The target is a DUF3263 domain-containing protein from an unclassified Streptomyces, or possibly one domain of it: MEITELSERDRAVLDIAGRTFTGPGPRERVIRERLGLSPTAYFQLLNALLDDPRAVSYAPGTVNRLRRERERLRDER

Our starting binder is a nanobody, numbered sequentially rather than by an antibody scheme: QVQLQESGGGLVQAGGSLRLSCAASGSNISGSAIGWYRQAPGKQREFVAISFLELKEYAGSVKGRFTISRDNAKNTVYLQMNSLEPEDTAVYYCNVGERKSDYWGQGTQVTVSA

A model of the two together, with the target as the first chain:
């Protein structure tokens, strides 16, 4: 059994999710330029990180806010 | 196993508006990343807009003209396209990112005439 820290990539995914961007486009540009990801791939990784206990330790405000929103939307029809 | 069906494309004059729909079946998309990409003839597919939870992002080229929205009760996402230009002519694809799988619709053609 190994205890591992979040990768640099995973930390960057969470950092970008917690940032406030002014105007349309800046988040997509940061995702592409810093991570080399499409927006769909980025948000897919972010969604998976919301289930990772290490993510809540790293960025509790961001992760808890997004977890609450995800649970609210998953309960809707 | 998610199936995506786009609709609402067509021919429109420059300056006009269209609303695209993407109806999903086979899974509830309310907690998923869902968005729009487009591909013009001879060009690579490019990002247009995406919605995930409270977050929305747009390509710079559609800034202020396009709006993504969703109706989770209908399992459907929309792209409102205003102030259309001939350069917006493309096949528009809906795309859903799940944790393990990435799903695409077959596309809907948008043609903007001068």
């Amino acid at each position: 059994m190994e205890i591992t820290e979040l990768s640099e990539r995973d930390r960057a995914v969470l950092d970008i999710a917690g940032r406030t961007f002014t105007g349309p486009g800046p988040r997509e540009r940061v995702i592409r330029e810093r991570l080399g990801l499409s927006p769909t791939a980025y948000f897919q990784l972010l969604n998976a990180l919301l289930d990772d206990p290490r993510a809540v330790s790293y960025a509790p405000g961001t992760v808890n806010r997004l977890r609450r929103e995800r649970e609210r939307l998953r309960d809707e029809r | 196993q998610v199936q995506l069906q786009e609709s609402g494309g067509g021919l429109v004059q420059a300056g006009g508006s269209l609303r695209l729909s993407c109806a999903a079946s086979g899974s509830n998309i309310s907690g998923s990343a869902i968005g729009w990409y487009r591909q013009a003839p001879g060009k690579q597919r490019e990002f247009v807009a995406i919605s995930f939870l409270e977050l929305k992002e747009y390509a710079g080229s559609v800034k202020g003209r396009f709006t993504i929205s969703r109706d989770n009760a209908k399992n459907t996402v929309y792209l409102q396209m205003n102030s259309l230009e001939p350069e917006d002519t493309a096949v528009y694809y809906c795309n859903v990112g799940e944790r393990k799988s990435d799903y695409w619709g077959q596309g809907t053609q948008v043609t903007v005439s001068a």

The site is mostly helical. It includes the target's Arg27 and Glu28, a stretch from Pro39 to Leu50, and another from Leu66 to Arg74, with loop residues such as Pro24 and Arg77 at the edges. Every structure and binding effect here is computed, not measured. Each variant is built on, and compared with, the best design so far, which we call the baseline.

We begin in the binder's CDR2 with leucine 53 to glycine. The leucine rests against the target's Leu66, Glu69 and Arg70. The predicted verdict is a large loss. The model cannot place this variant reliably, probably because glycine removes a hydrophobic contact and loosens the loop.

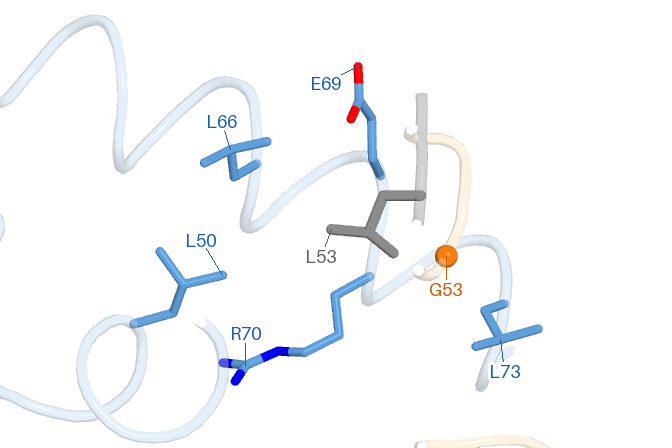
Leucine 53 to glycine near the target's Leu66, Glu69 and Arg70, with the old side chain gray, the new one orange and target residues blue. These views use one predicted model apiece and draw its polar contacts as dashes; a bond that most other predictions lack is treated as absent in the text.

Next is glutamate 57 to histidine, also in CDR2, where the glutamate forms a salt bridge with the target's Arg27. We get a probable impairment, and a large one. No dependable binding arrangement emerges. The ring may give up the charge pairing without fitting well enough to compensate.

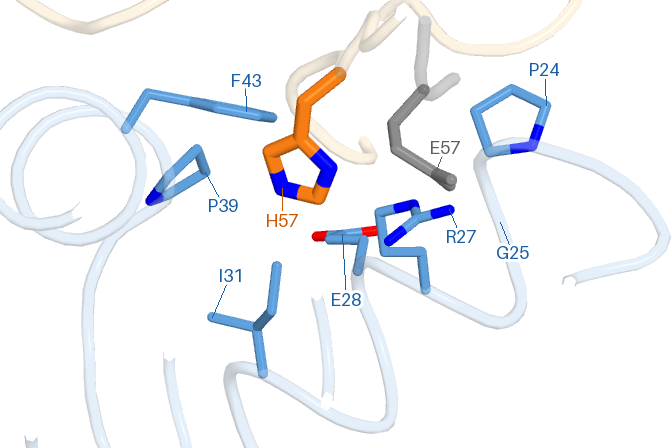
Glutamate 57 to histidine near the target's Arg27, Glu28 and Phe43.

Now take phenylalanine 52 to proline. This CDR2 ring lies against the target's Phe43, Leu46 and Asn47. Predicted affinity is severely compromised, and the docking becomes uncertain. Proline likely sacrifices a broad nonpolar contact while constraining the backbone.

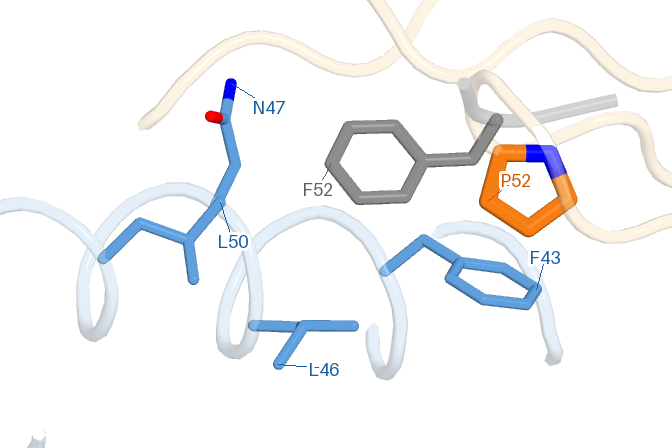
Phenylalanine 52 to proline, overlaid on the baseline pose near the target's Phe43, Leu46 and Asn47.

Nearby we try isoleucine 50 to glutamine, at a residue touching the target's Pro39, Thr40 and Phe43. The computed verdict is a loss, again without a trustworthy placement. A polar amide presumably suits this largely nonpolar patch poorly.

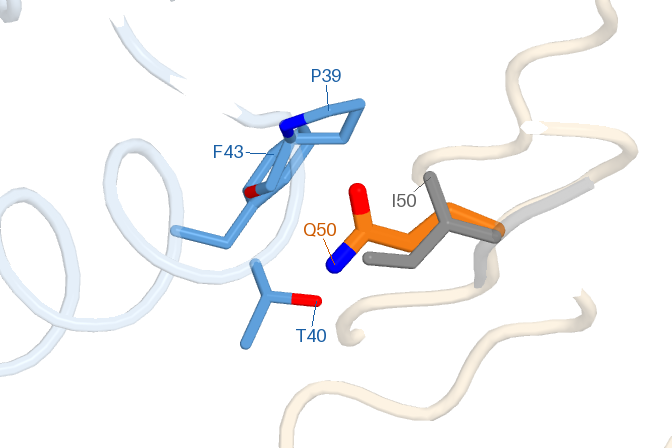
Isoleucine 50 to glutamine near the target's Pro39, Thr40 and Phe43.

This variant pairs glutamate 57 to tryptophan with asparagine 95 to threonine. The glutamate meets the target's Arg27, and the asparagine, in CDR3, hydrogen-bonds to its Thr40. Substantial impairment is probable. The binding mode is unresolved, and either the bulky ring or the shorter polar side chain could be responsible.

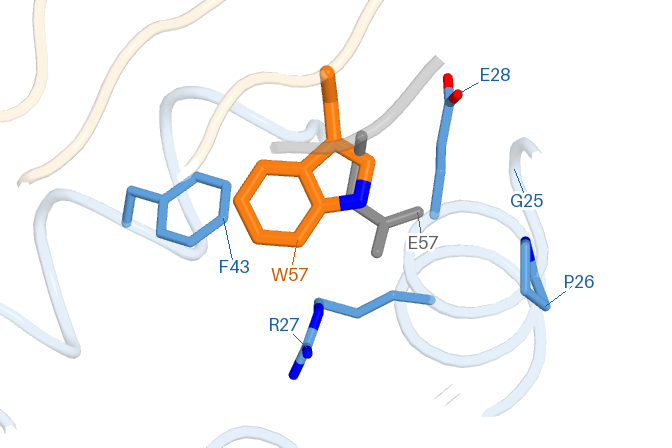
Glutamate 57 to tryptophan near the target's Arg27, Glu28 and Phe43.

Here we combine isoleucine 50 to leucine, asparagine 95 to glutamine and arginine 99 to glutamate. The first two residues both contact the target's Thr40, while the CDR3 arginine only grazes its Gln44, Ala48 and Asp51. Modelled affinity is badly compromised, with no convincing complex. Altered shape around Thr40 or repulsion from Asp51 might explain it.

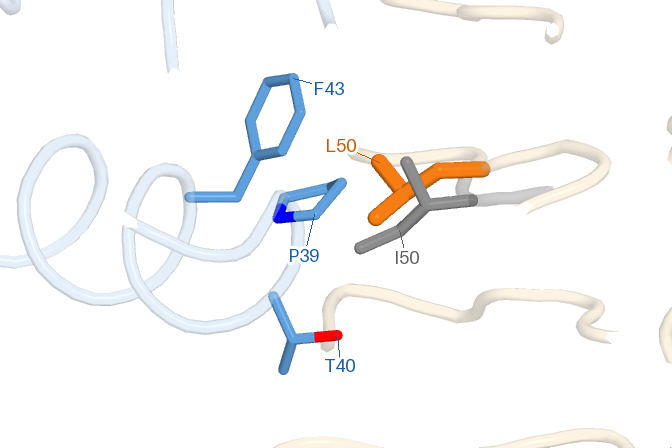
Isoleucine 50 to leucine near the target's Pro39, Thr40 and Phe43.

Asparagine 95 to threonine returns, now with glutamate 98 to histidine. These CDR3 residues hydrogen-bond to the target's Thr40 and Gln44 respectively, the glutamate through its backbone. The predicted verdict is a loss. The placement is unreliable, and although disturbing the bond to Thr40 is a plausible cause, we cannot separate the replacements.

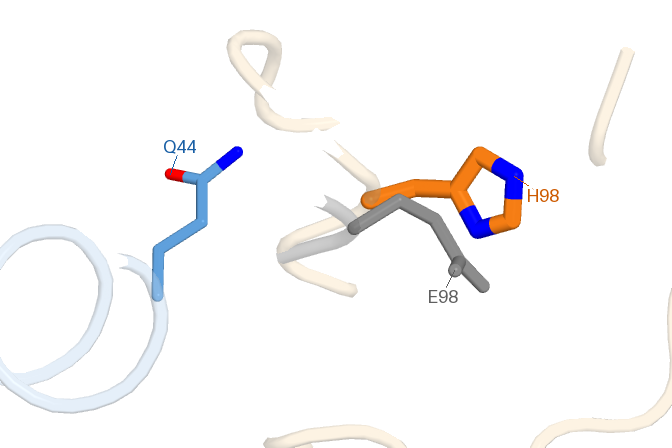
Glutamate 98 to histidine, overlaid on the baseline pose near the target's Gln44.

Consider glutamate 57 to methionine, again at the salt bridge with the target's Arg27. This is a probable improvement, and it becomes the baseline. Methionine keeps contact with Arg27 and also reaches Glu28, Ile31, Pro39 and Phe43. A flexible, nonpolar chain seems to fit where the rings may not, and to be worth more than the charge pair.

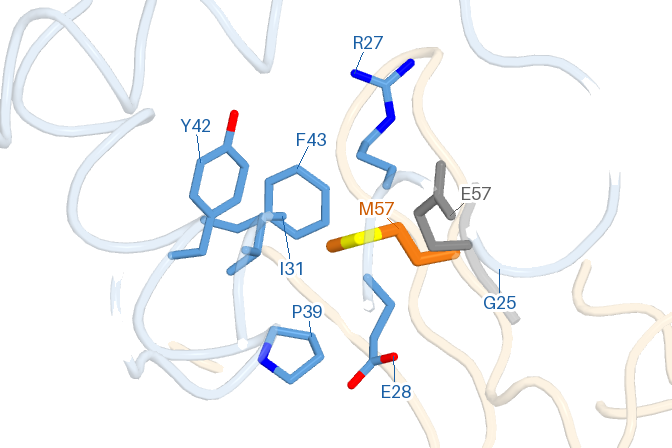
Glutamate 57 to methionine near the target's Arg27, Ile31, Pro39 and Phe43.

Next come serine 30 to leucine and arginine 99 to leucine. The CDR1 serine touches the target's Leu73, and in this baseline the arginine forms a salt bridge with its Asp51. Expected affinity is compromised. The binder's Leu30 hardly reaches Leu73, while its Leu99 settles against Asn47 and Ala48. Those new contacts may not repay what is given up.

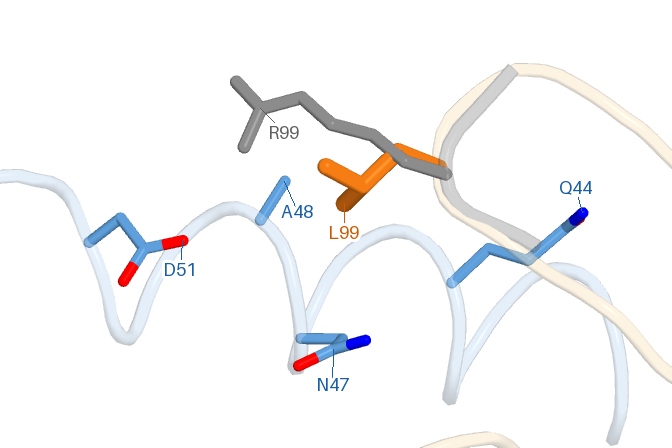
Arginine 99 to leucine near the target's Asn47, Ala48 and Asp51.

In CDR1 we try alanine 33 to isoleucine, where the alanine sits against the target's Phe43. The computed verdict is a loss. Isoleucine adds contact with Gln44, but the binder's Gly31 loses its hydrogen bond to Asn47, and its Tyr37 loses one to the Thr40 backbone. The extra bulk may wedge the surfaces apart.

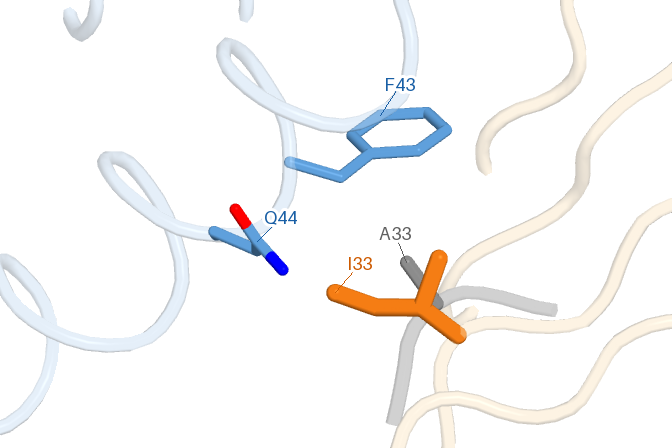
Alanine 33 to isoleucine near the target's Phe43 and Gln44.

Now asparagine 95 to arginine joins arginine 99 to leucine, at the residues bonded to the target's Thr40 and Asp51. We see a probable impairment, and a severe one. The binder's Arg95 touches Thr40 without hydrogen bonding, the salt bridge disappears, and its Tyr37 and Ser101 each lose a hydrogen bond. Crowding near Thr40 may compound the lost charge pair.

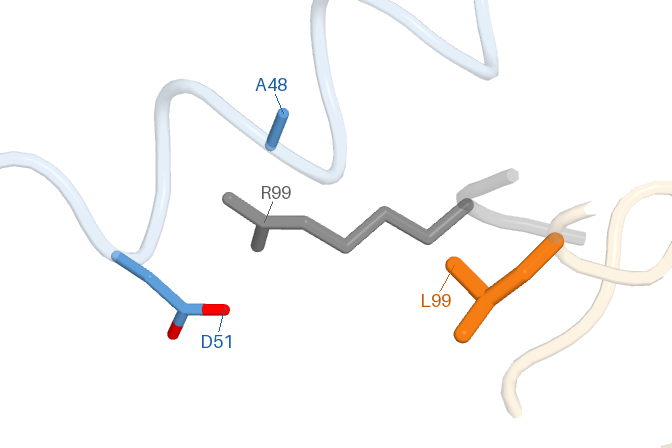
Arginine 99 to leucine near the target's Ala48 and Asp51.

Back in CDR2, we make methionine 57 to arginine and tyrosine 58 to serine. The methionine spans the patch from the target's Arg27 to Phe43, and the tyrosine skims Gly25 and Glu28. Predicted affinity is heavily compromised, and the model finds no settled arrangement. A positive charge beside Arg27 could be unfavorable, though the missing tyrosine may also matter.

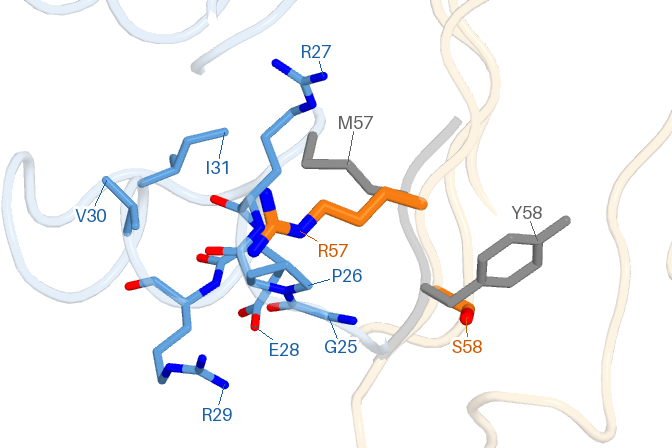
Methionine 57 to arginine and tyrosine 58 to serine, overlaid on the baseline pose near the target's Gly25, Arg27 and Glu28.

Take glycine 97 to glutamate, at a CDR3 position in faint contact with the target's Thr40 and Gln44. The predicted verdict is a large loss. Glutamate touches both and hydrogen-bonds to Gln44, yet the binder's Gly31 and Tyr37 each lose a hydrogen bond, and its Ile50 leaves Thr40. There appears to be too little room for this side chain.

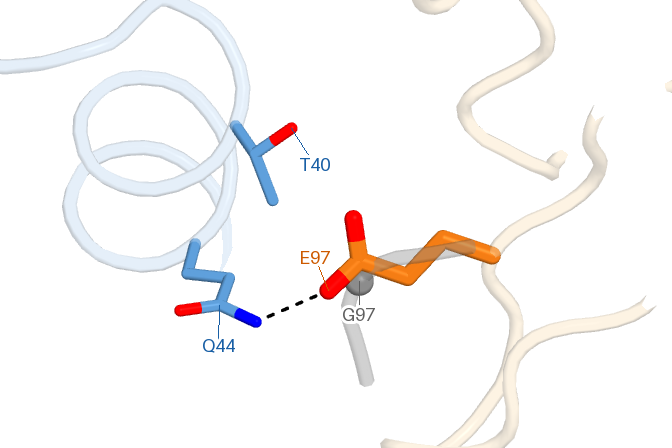
Glycine 97 to glutamate near the target's Thr40 and Gln44.

Next we pair glycine 31 to threonine, in CDR1, with aspartate 102 to glutamate, in CDR3. The glycine backbone hydrogen-bonds to the target's Asn47, and the aspartate just brushes Gln44. Improvement is probable, so both enter the baseline. Threonine keeps that bond and reaches Arg70 and Arg74, while the longer glutamate reaches Thr40. The binder's Glu54 also switches its salt bridge from Arg65 to Arg72. Either replacement may help by extending the interface.

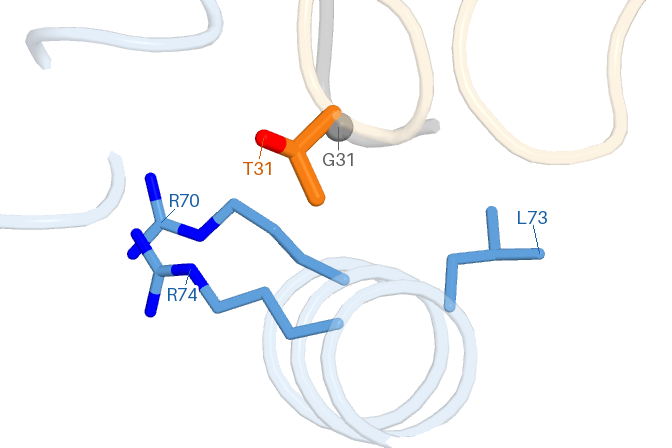
Glycine 31 to threonine near the target's Arg70, Leu73 and Arg74.

This variant combines asparagine 28 to aspartate, isoleucine 29 to valine and lysine 100 to glycine. Neither CDR1 residue has a lasting target contact, and the CDR3 lysine only grazes the target's Gln44. Computed affinity is improved, and we carry all three forward. Aspartate forms a salt bridge with Arg77, the glycine backbone hydrogen-bonds to Gln44, and valine stays out of contact. Both new interactions plausibly help, but neither is tested alone.

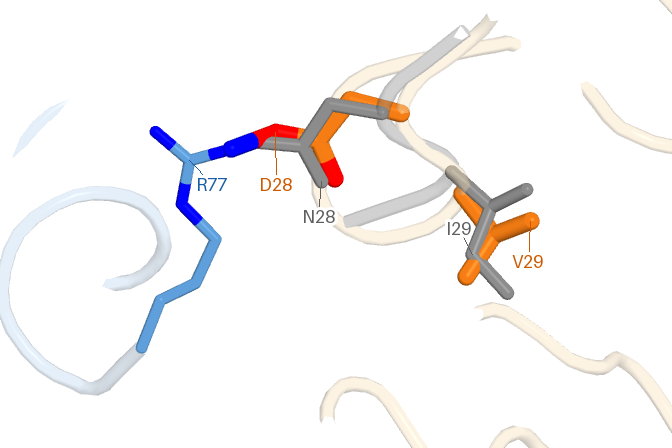
Asparagine 28 to aspartate and isoleucine 29 to valine near the target's Arg77.

Now comes serine 101 to threonine, at a CDR3 residue with no consistent contact in this baseline. The predicted verdict is neutral, so the serine stays. Threonine merely brushes the target's Gln44, probably too lightly to matter.

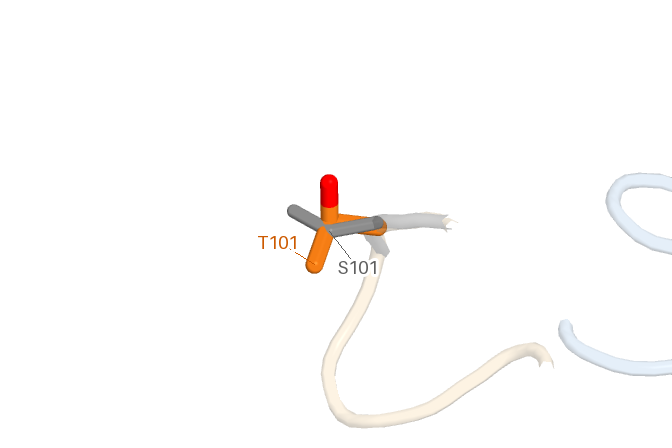
Serine 101 to threonine, with no target residue close enough to draw.

In CDR1 we make serine 32 to tyrosine and alanine 33 to proline. The serine has no steady partner, and the alanine touches the target's Phe43. The result is a probable wash, and the baseline stands. Tyrosine skims Asn47, while proline keeps the Phe43 contact, perhaps because it is more compact than isoleucine.

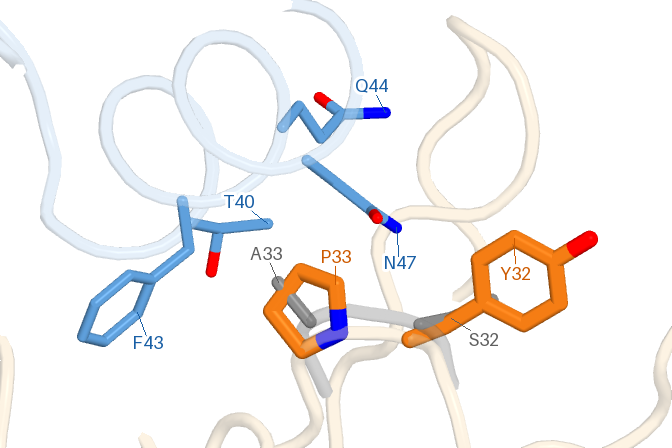
Serine 32 to tyrosine and alanine 33 to proline near the target's Phe43 and Asn47.

Then we have arginine 99 to aspartate, where the arginine now only brushes the target's Gln44. Predicted affinity is compromised. Aspartate touches just as lightly, so local contacts do not explain the result. Elsewhere the binder's Thr31 loses its bond to Asn47, and a negative charge may sit poorly in the neighborhood of the target's Asp51.

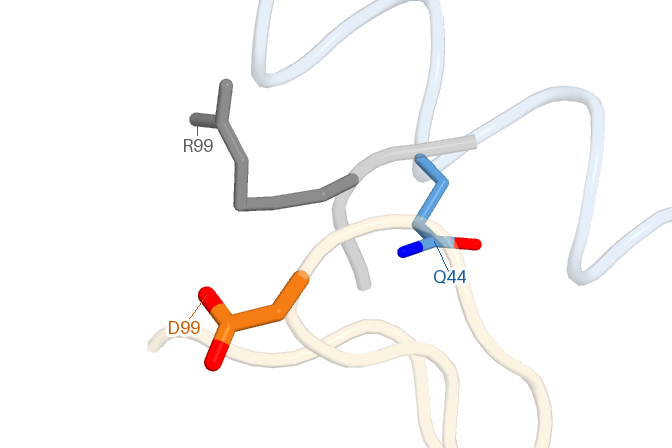
Arginine 99 to aspartate near the target's Gln44.

The best design therefore carries Asp28, Val29, Thr31, Met57, Gly100 and Glu102. It is predicted to bind far better than the start, with a confidently modelled interface: QVQLQESGGGLVQAGGSLRLSCAASGSDVSTSAIGWYRQAPGKQREFVAISFLELKMYAGSVKGRFTISRDNAKNTVYLQMNSLEPEDTAVYYCNVGERGSEYWGQGTQVTVSA

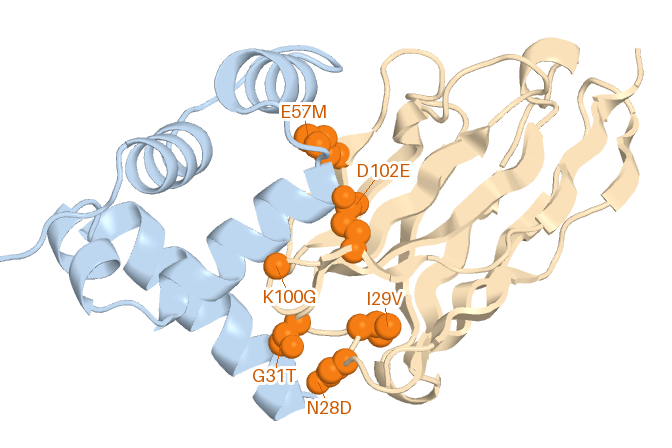
The final complex, with the target pale blue, the binder pale orange and side chains that differ from the start as orange spheres.

So what does this target want? The predictions favor a nonpolar core, with the binder's Ile50, Phe52 and a flexible Met57 covering the surface around the target's Pro39 and Phe43, and its Leu53 against the helix bearing Leu66. They favor keeping the binder's Tyr37 and Asn95 hydrogen-bonded to Thr40, with compact residues at 33 and 97. At the rim, the preferred design has acids at 28 and 54 facing the target's Arg77 and Arg72, along with Thr31, Gly100 and Glu102, though none is tested in isolation, and it retains Arg99.

The predictions discourage shrinking the core side chains or making them polar, putting rings at 57, or placing an acid at 99. They also discourage added bulk near the target's Thr40 and Gln44 when it costs the surrounding hydrogen bonds.